# Fitting an antibody to a glutamate-rich surface of ketol-acid reductoisomerase

A lone arginine stands among the glutamates of this largely helical site, on the C-terminal knotted domain of ketol-acid reductoisomerase from Methanosphaerula palustris. The binder is an antibody Fv, followed here through a ranked series of variants.

Target sequence: TFREETETDLFGEQAVLCGGVTSLIKAGFETLVDAGYAPEMAYLEVLHEMKLIVDMIYEGGFTNMRDSISNTALYGDLTRGPRVIGEDSRIAMEEILEEIQNGEFAREWMLENIVNRPVFTALKRNDEEHLLEEVGAEIRGLMPQF

Starting antibody: VH: QVQLQESGPGLVKPSETLSLTCTVSGFPVNQRRWHWVRQAPGKGLEWLGVIYPSGIADYNTPFTSRLTISVDTSKNQFSLKLSSVTAADTAVYYCARSFSSGFDHWGQGTLVTVSS VL: EIVLTQSPDFQSVTPKEKVTITCRASQSVSKWLHWYQQKPDQSPKLLIKHATTLLSGIPSRFSGSGSGTDFTLTINSLEAEDAATYYCQQNYFGLLTFGQGTKLEIK

Here is the predicted structure of the unmutated complex.
Amino acid sequence: TFREETETDLFGEQAVLCGGVTSLIKAGFETLVDAGYAPEMAYLEVLHEMKLIVDMIYEGGFTNMRDSISNTALYGDLTRGPRVIGEDSRIAMEEILEEIQNGEFAREWMLENIVNRPVFTALKRNDEEHLLEEVGAEIRGLMPQF
Amino acid sequence: QVQLQESGPGLVKPSETLSLTCTVSGFPVNQRRWHWVRQAPGKGLEWLGVIYPSGIADYNTPFTSRLTISVDTSKNQFSLKLSSVTAADTAVYYCARSFSSGFDHWGQGTLVTVSS
Amino acid sequence: EIVLTQSPDFQSVTPKEKVTITCRASQSVSKWLHWYQQKPDQSPKLLIKHATTLLSGIPSRFSGSGSGTDFTLTINSLEAEDAATYYCQQNYFGLLTFGQGTKLEIK
Repeated sequence: TFREETETDLFGEQAVLCGGVTSLIKAGFETLVDAGYAPEMAYLEVLHEMKLIVDMIYEGGFTNMRDSISNTALYGDLTRGPRVIGEDSRIAMEEILEEIQNGEFAREWMLENIVNRPVFTALKRNDEEHLLEEVGAEIRGLMPQF
Repeated sequence: QVQLQESGPGLVKPSETLSLTCTVSGFPVNQRRWHWVRQAPGKGLEWLGVIYPSGIADYNTPFTSRLTISVDTSKNQFSLKLSSVTAADTAVYYCARSFSSGFDHWGQGTLVTVSS
Repeated sequence: EIVLTQSPDFQSVTPKEKVTITCRASQSVSKWLHWYQQKPDQSPKLLIKHATTLLSGIPSRFSGSGSGTDFTLTINSLEAEDAATYYCQQNYFGLLTFGQGTKLEIK
């Protein structure tokens, strides 16, 4: 139905496809940079290579992707993934879905618009100024086939 | 686990500002919606307002001109200020967390009396 | 504003009997209605969320039903400890209201 499509579209983009993925990438990037690794290497390892992984999943599911990586990577995949996205993340996703279903997200956005989006603008600016974006722009300039 | 505790003066003079703080332990204050609810003696529950993780607040209509709710992430607290109080504002004030649309955690409540 | 009207305001009941409390909304709130129990000098306690979902740790003698505008809280085989005031509450589109409350006393 139209309601089911709208709710699942909002949930998917907020929790997984846009919000979840970008937050995960930023967290991985920040962890590596804070530990002293070169930002360019952090970018390549956590963001640039993401496309390859997603393409493998698209072509043949998790099985295809996991058949295409080493046993060392696979062990880390299966044992560390759940530590990064665990019970707390699942609870957050359930709450996000409920806020979509009961209209709380829509009201929050309405209130934000009534005051001309100061929080939205600040968050957008912070995201645009993130080191990840600066490094990404430099790397994309060296690899125009993106 | 998650605990909420109201604090503030129990007696406020008419026309002054009622100020309360809710201290949250066991959960980050900036990751949920937090509410203030009050209950006048012998009366029912009255929702006052909510603060969102973003810092935006929304208020029940009768209170829009007098009520301010704010958050202090560094102390893991959120606060209520109600200006120009009268005896009608005498009530037990509760802070609460919403989860799955219901209020799953409540403070113990604090009585605030407005009197000369 | 969505007004919630509970019935009855007060009821004196005999232990082990069935008790029914109703909540009527002035306009549809879909399933976004919740029930609370409040004992004297205590904070409210959430019993049922989303009209029908019993929270963990709440006795199975409590149940909820309804959607839209008409909702019911039922206590099957009332216990002495169930003497309390019961409130319904809605949060449709983030605007919250409570019913006026229903006080239950044990005979």

All structures and outcomes are computed, so they describe predicted interface quality that no experiment has checked. Numbering runs sequentially along each chain. Antibody residues are marked heavy-chain or light-chain, and their contact partners, including that arginine, Arg107, belong to the target. Each mutant is made from, and compared with, the best design so far.

## 1. Heavy-chain 33 and light-chain 95

Heavy-chain Arg33 to Ile with light-chain Leu95 to Thr gives a large predicted loss. The original arginine forms salt bridges with target Glu99, Glu104 and Glu108, while the leucine rests against Arg107. The mutant cannot be placed reliably, and neither replacement can be blamed alone.

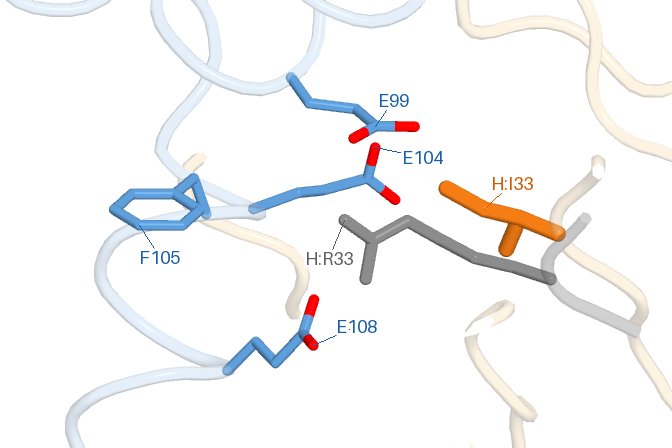
Heavy-chain Arg33 to Ile near target Glu99, Glu104 and Glu108, with the old side chain gray, the new one orange and target residues blue. Dashes in these pictures mark polar contacts in a single prediction; only those that persist from model to model count as bonds in the text.

## 2. Heavy-chain 33 and light-chain 32

Heavy-chain Arg33 to Ile, now with light-chain Trp32 to Tyr, is predicted to be neutral, so the start is retained. Isoleucine gives up the salt bridges but still meets target Glu99, and tyrosine covers Glu98, Gln101 and Asn102 as tryptophan does. Those bridges appear dispensable, which casts suspicion on light-chain Thr95 in mutant 1.

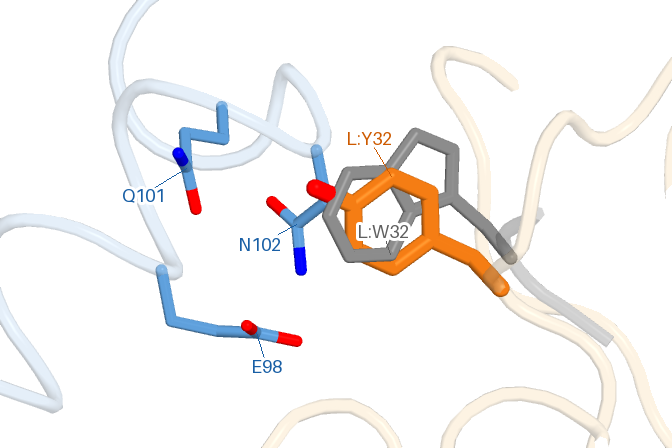
Light-chain Trp32 to Tyr beside target Glu98, Gln101 and Asn102.

## 3. Light-chain 32, 50 and 95

With light-chain Trp32 to Lys, His50 to Glu and Leu95 to Tyr, predicted affinity is far lower. No dependable binding mode emerges. The original histidine hydrogen-bonds to target Glu98, so a glutamate there may be repelled, adding to the loss of the tryptophan ring.

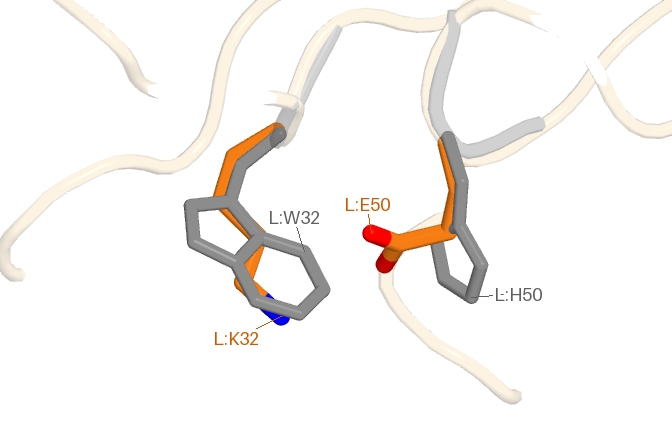
Light-chain Trp32 to Lys and His50 to Glu, with the old binder overlaid on the new pose and no target residue close enough to draw.

## 4. Heavy-chain 33 and 100, light-chain 95

Combining heavy-chain Arg33 to Ile and Ser100 to Pro with light-chain Leu95 to Thr is predicted to impair binding. Proline lacks the hydroxyl that serine offers target Glu98, but the other replacements already fare badly without it. The pose is too uncertain to separate their roles.

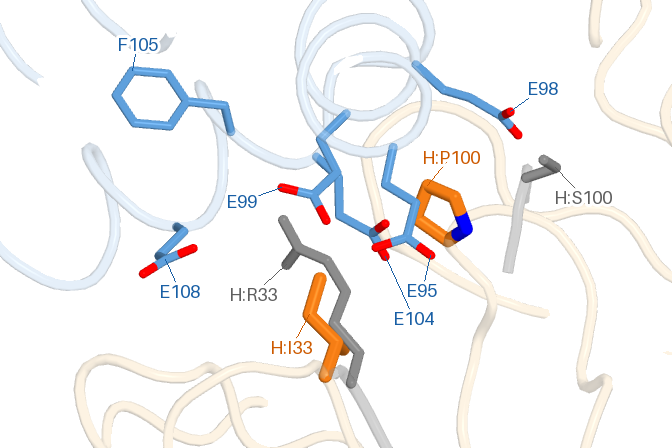
Heavy-chain Arg33 to Ile and Ser100 to Pro near target Glu95, Glu98, Glu99 and Glu104.

## 5. Heavy-chain 56 and 101, light-chain 91

Heavy-chain Ile56 to His and Ser101 to Ala, plus light-chain Asn91 to Lys, are predicted to be strongly deleterious. Beforehand, isoleucine lies against target Leu111 and Glu112, serine hydrogen-bonds to Glu98 and Asn102, and asparagine to Glu104. With all these positions altered, the antibody finds no convincing fit.

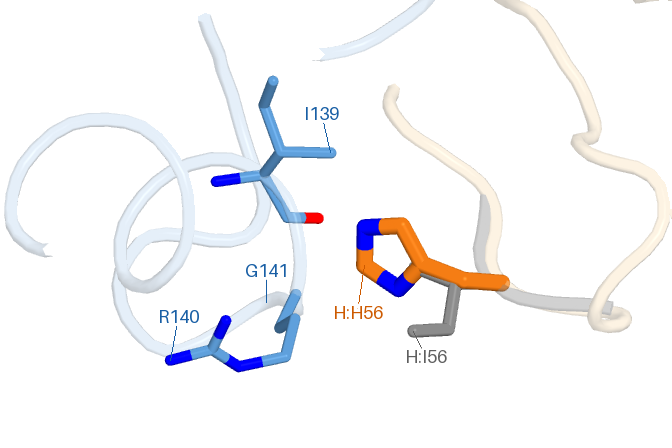
Heavy-chain Ile56 to His near target Ile139, Arg140 and Gly141, with the old binder overlaid on the new pose.

## 6. Light-chain 32, 55 and 95

Light-chain Trp32 to Leu, Leu55 to Ile and Leu95 to Ser produce a steep predicted loss. The new contacts are unreliable. Light-chain Leu55 has no consistent target partner, so the likelier cause is reduced coverage of target Glu98, Asn102 and Arg107 by the other positions.

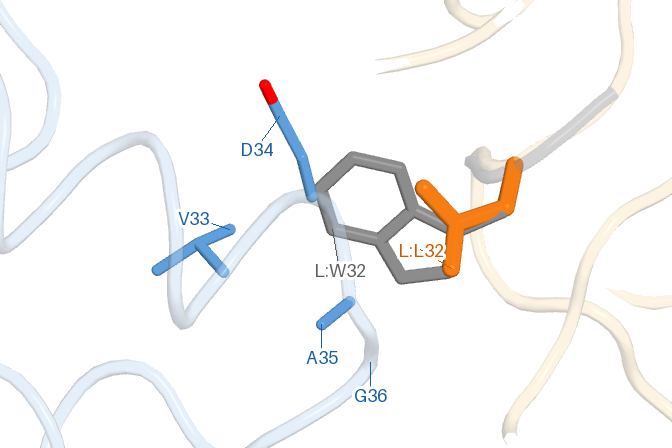
Light-chain Trp32 to Leu near target Val33 through Gly36, with the old binder superposed on the new pose.

## 7. Light-chain 32 and 94

Changing light-chain Trp32 to Lys and Gly94 to Asp is predicted to impair binding severely. The glycine only grazes target Glu104 and Arg107, and aspartate might crowd that spot or repel Glu104. The tryptophan ring is also gone, and no trustworthy pose distinguishes these explanations.

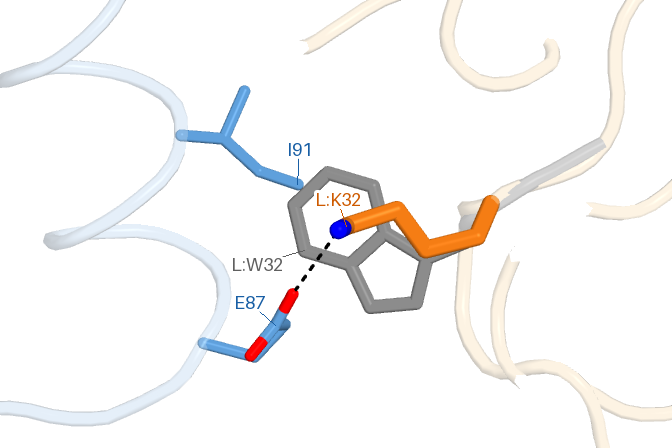
Light-chain Trp32 to Lys near target Glu87 and Ile91, with the old binder overlaid on the new pose.

## 8. Heavy-chain 54 and 101, light-chain 32

For heavy-chain Ser54 to Trp and Ser101 to Lys with light-chain Trp32 to Leu, predicted affinity is much lower. The first serine touches target Val119, and the second hydrogen-bonds to Glu98 and Asn102. Added bulk at either could matter, as could the light-chain change, but the complex is poorly defined.

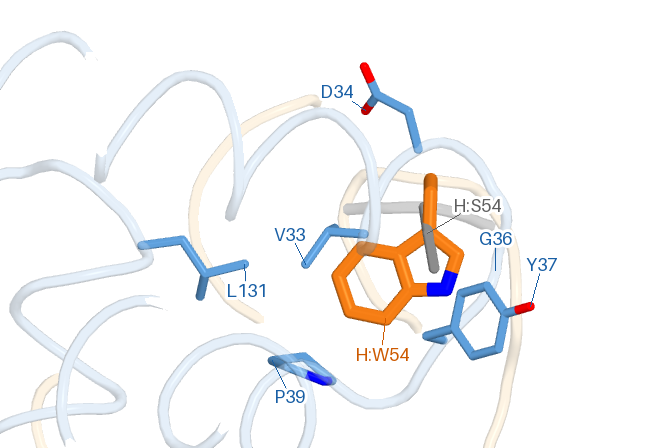
Heavy-chain Ser54 to Trp near target Tyr37, Pro39 and Leu131, with the old binder superposed on the new pose.

## 9. Heavy-chain 33, 54 and 56

Heavy-chain Arg33 to Tyr, Ser54 to Phe and Ile56 to Val leave predicted affinity about level and are not kept. Tyrosine trades salt bridges for hydrogen bonds to target Glu99 and Glu108, and phenylalanine reaches Leu123. The shorter valine only skims Leu111 and Glu112, and some hydrogen bonds to Glu98 disappear elsewhere. Gains and losses plausibly cancel.

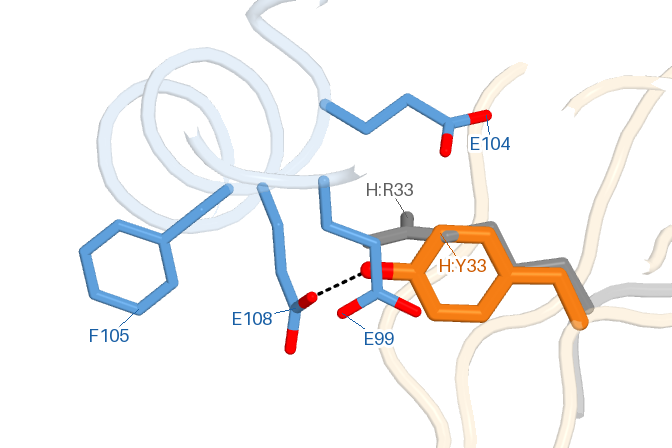
Heavy-chain Arg33 to Tyr among target Glu99, Glu104 and Glu108.

## 10. Light-chain 32

Light-chain Trp32 to Leu, on its own, causes a large predicted loss. The antibody no longer docks convincingly. Since tyrosine is tolerated in mutant 2, target Glu98, Gln101 and Asn102 seem to need a flat aromatic face that a branched side chain cannot supply. This replacement alone could account for mutants 6 and 8.

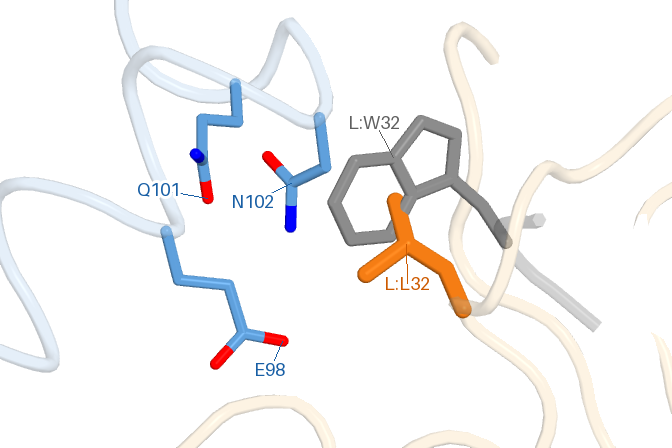
Light-chain Trp32 to Leu beside target Glu98, Gln101 and Asn102.

## 11. Heavy-chain 99

Heavy-chain Phe99 to His is predicted to be neutral and is set aside. A nonpolar contact with target Ile91 gives way to a hydrogen bond with Glu95. Heavy-chain Tyr52 gains a bond to Glu104, but heavy-chain Ser101 and light-chain His50 lose side-chain bonds to Glu98, suggesting an even trade.

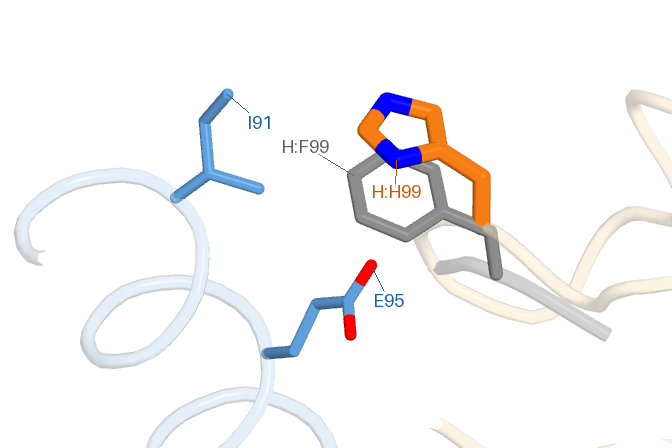
Heavy-chain Phe99 to His near target Ile91 and Glu95.

## 12. Heavy-chain 33 and light-chain 95

Pairing heavy-chain Arg33 to Pro with light-chain Leu95 to Thr is predicted to be deleterious. Placement is again doubtful. Proline removes the salt bridges and may distort its loop, although the shortened side chain facing target Arg107 is the feature shared with mutants 1 and 4.

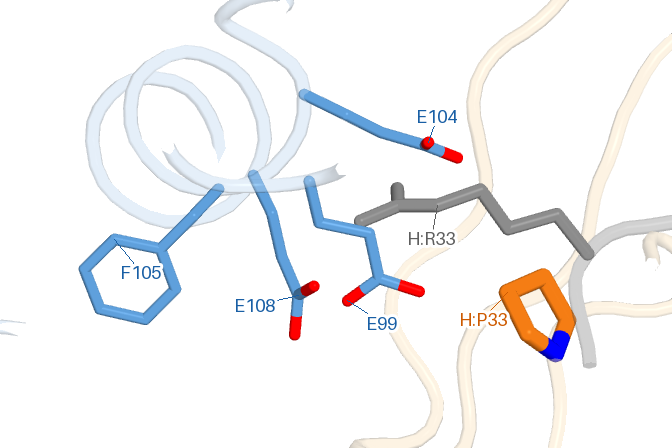
Heavy-chain Arg33 to Pro near target Glu99, Glu104 and Glu108.

## 13. Heavy-chain 52 and 100, light-chain 96

Heavy-chain Tyr52 to His and Ser100 to Pro, with light-chain Leu96 to Tyr, are predicted to improve binding, making this the best design so far. Histidine preserves the contact with target Glu108. Proline exchanges a hydrogen bond to Glu98 for packing against Glu95 and Glu98, and may stiffen CDR-H3. The new tyrosine hydrogen-bonds to Glu104, where leucine has no lasting contact. Any of these could contribute.

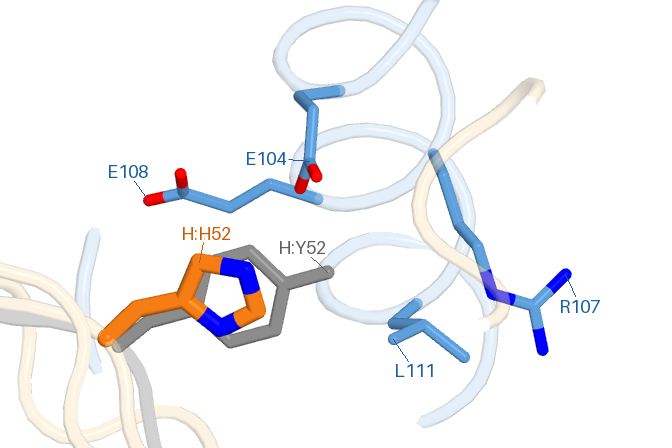
Heavy-chain Tyr52 to His near target Glu104, Arg107, Glu108 and Leu111.

## 14. Heavy-chain 33 and 99

Heavy-chain Arg33 to His and Phe99 to Pro bring a predicted gain, and both are carried forward. Histidine hydrogen-bonds to target Glu99 in place of salt bridges to Glu99 and Glu104. Proline leaves Ile91 but stays against Glu95, while heavy-chain Ile56 picks up Val119. The contacts do not readily explain the gain; consecutive prolines may help preshape the loop.

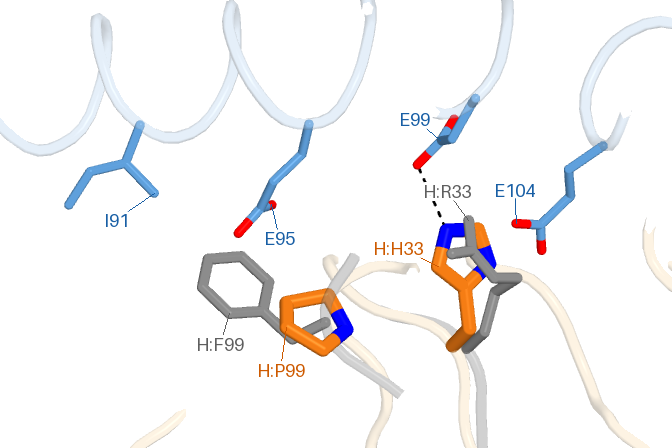
Heavy-chain Arg33 to His and Phe99 to Pro with target Ile91, Glu95, Glu99 and Glu104.

## 15. Heavy-chain 32

After heavy-chain Arg32 to His, predicted affinity is higher, and the replacement joins the best design so far. A salt bridge with target Glu95 becomes a hydrogen bond. Perhaps the compact ring costs less to immobilize and desolvate than a long, charged arginine.

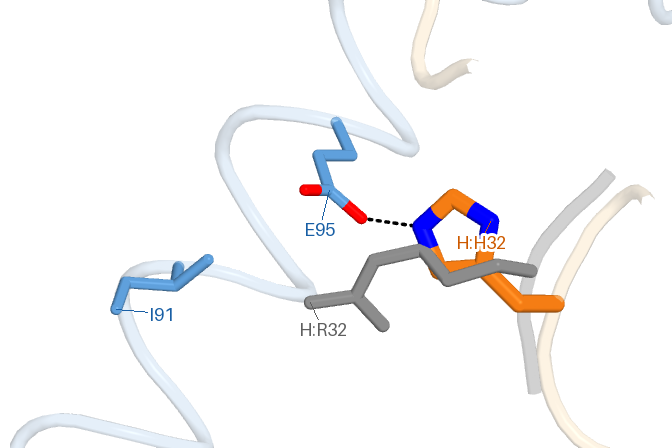
Heavy-chain Arg32 to His beside target Ile91 and Glu95.

## 16. Heavy-chain 33 and 52, light-chain 95

Heavy-chain His33 to Thr and His52 to Tyr, alongside light-chain Leu95 to Thr, yield a predicted loss. Both threonines look too short: the heavy-chain one loses target Glu99, and the light-chain one merely brushes Arg107. The restored tyrosine keeps Glu108 but not Glu104, which also loses its hydrogen bond from light-chain Tyr96.

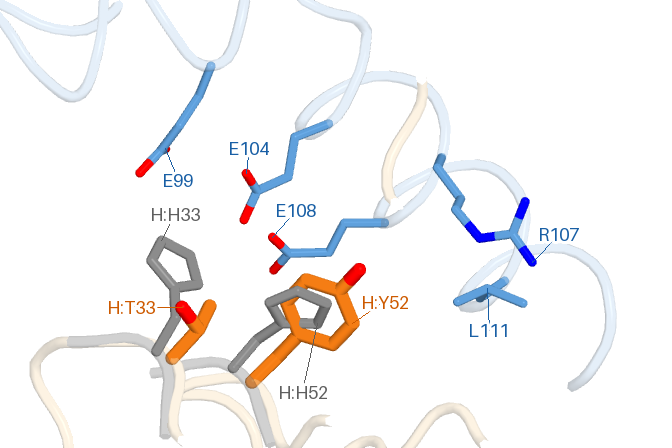
Heavy-chain His52 to Tyr and His33 to Thr near target Glu99, Glu104, Arg107 and Glu108.

## 17. Heavy-chain 101, light-chain 32 and 92

Heavy-chain Ser101 to Lys with light-chain Trp32 to Thr and Tyr92 to Asn is predicted to be highly deleterious. No credible complex results. The serine and tyrosine make only glancing contact with target Glu98 and Asn102, respectively, so the missing tryptophan is the leading suspect, though lysine may also crowd the interface.

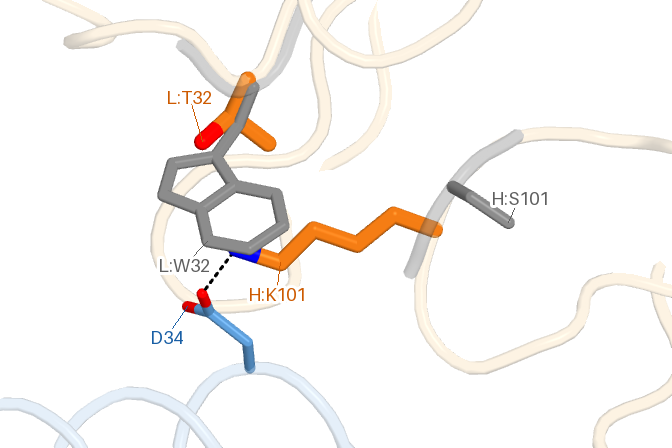
Light-chain Trp32 to Thr and heavy-chain Ser101 to Lys with target Asp34, the old binder overlaid on the new pose.

## 18. Heavy-chain 52

Heavy-chain His52 to Asn lowers predicted affinity. A ring lying against target Glu104 and Glu108 becomes an amide hydrogen-bonded to Glu108. Heavy-chain His33 switches from Glu99 to Glu104, and heavy-chain Ile56 loses Val119. The new bonds apparently do not repay the lost packing.

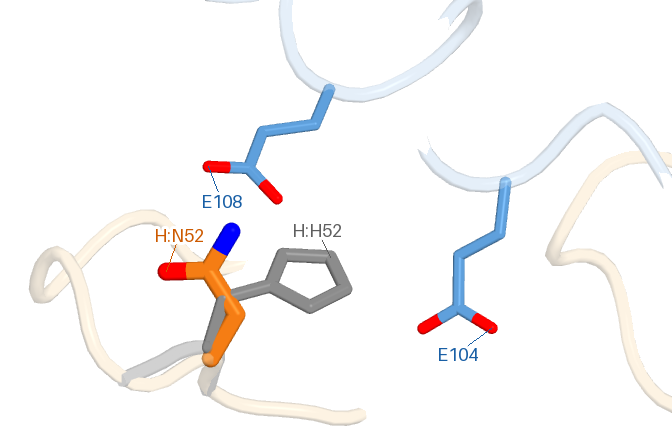
Heavy-chain His52 to Asn beside target Glu104 and Glu108.

## 19. Heavy-chain 56

Changing heavy-chain Ile56 to Asn is predicted to impair binding greatly. Isoleucine sits against target Glu108, Glu112 and Val119, whereas the mutant has no well-defined position. The side chains are similar in size, which suggests that the valine and the glutamates' methylene groups need a nonpolar partner.

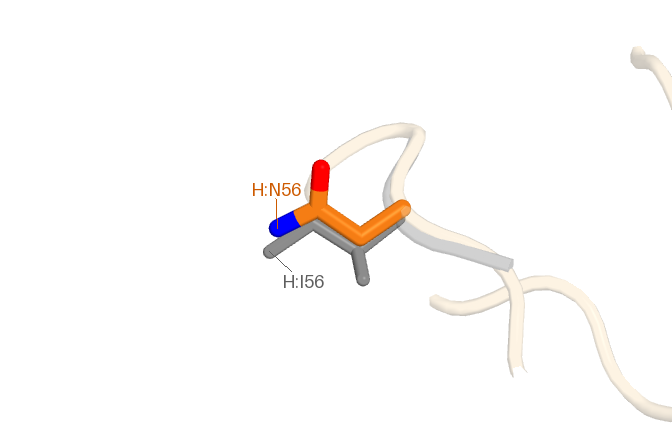
Heavy-chain Ile56 to Asn, with the old binder superposed on the new pose and no target residue close enough to draw.

## What the predictions favor

Mutant 15 is the overall best, with a confidently modelled interface and a large predicted gain over the start. It carries heavy-chain His32, His33, His52, Pro99 and Pro100, together with light-chain Tyr96.

Final antibody: VH: QVQLQESGPGLVKPSETLSLTCTVSGFPVNQHHWHWVRQAPGKGLEWLGVIHPSGIADYNTPFTSRLTISVDTSKNQFSLKLSSVTAADTAVYYCARSPPSGFDHWGQGTLVTVSS VL: EIVLTQSPDFQSVTPKEKVTITCRASQSVSKWLHWYQQKPDQSPKLLIKHATTLLSGIPSRFSGSGSGTDFTLTINSLEAEDAATYYCQQNYFGLYTFGQGTKLEIK

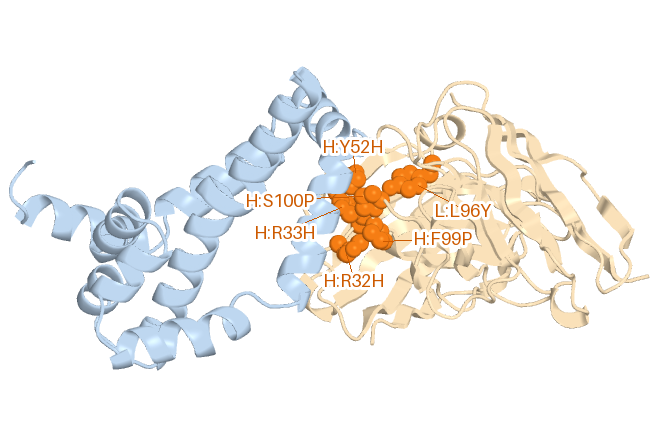
The final complex, with the target pale blue, the binder pale orange and side chains that differ from the start as orange spheres.

Single replacements give the firmest guidance. The predictions favor an aromatic ring at light-chain 32 over target Glu98, Gln101 and Asn102, and a nonpolar side chain at heavy-chain 56 against Glu108, Glu112 and Val119. They prefer histidine to arginine at heavy-chain 32, facing Glu95, and to asparagine at heavy-chain 52, facing Glu104 and Glu108.

Combined replacements suggest histidine at heavy-chain 33 for target Glu99, prolines at heavy-chain 99 and 100 along Glu95, Glu98 and Glu99, and tyrosine at light-chain 96 for Glu104. Target Arg107 is held by light-chain Leu95 and Phe93 and a salt bridge from heavy-chain Asp58. The last two are never varied, while every mutant replacing that leucine shows a predicted loss, always alongside other changes.

The changes to avoid are removing the ring at light-chain 32, making heavy-chain 56 polar and, probably, shortening light-chain 95. Acidic as this surface is, no mutant that adds lysine gives a predicted gain. The predictions instead favor compact hydrogen-bonding rings at the glutamates, supported by aromatic and nonpolar packing.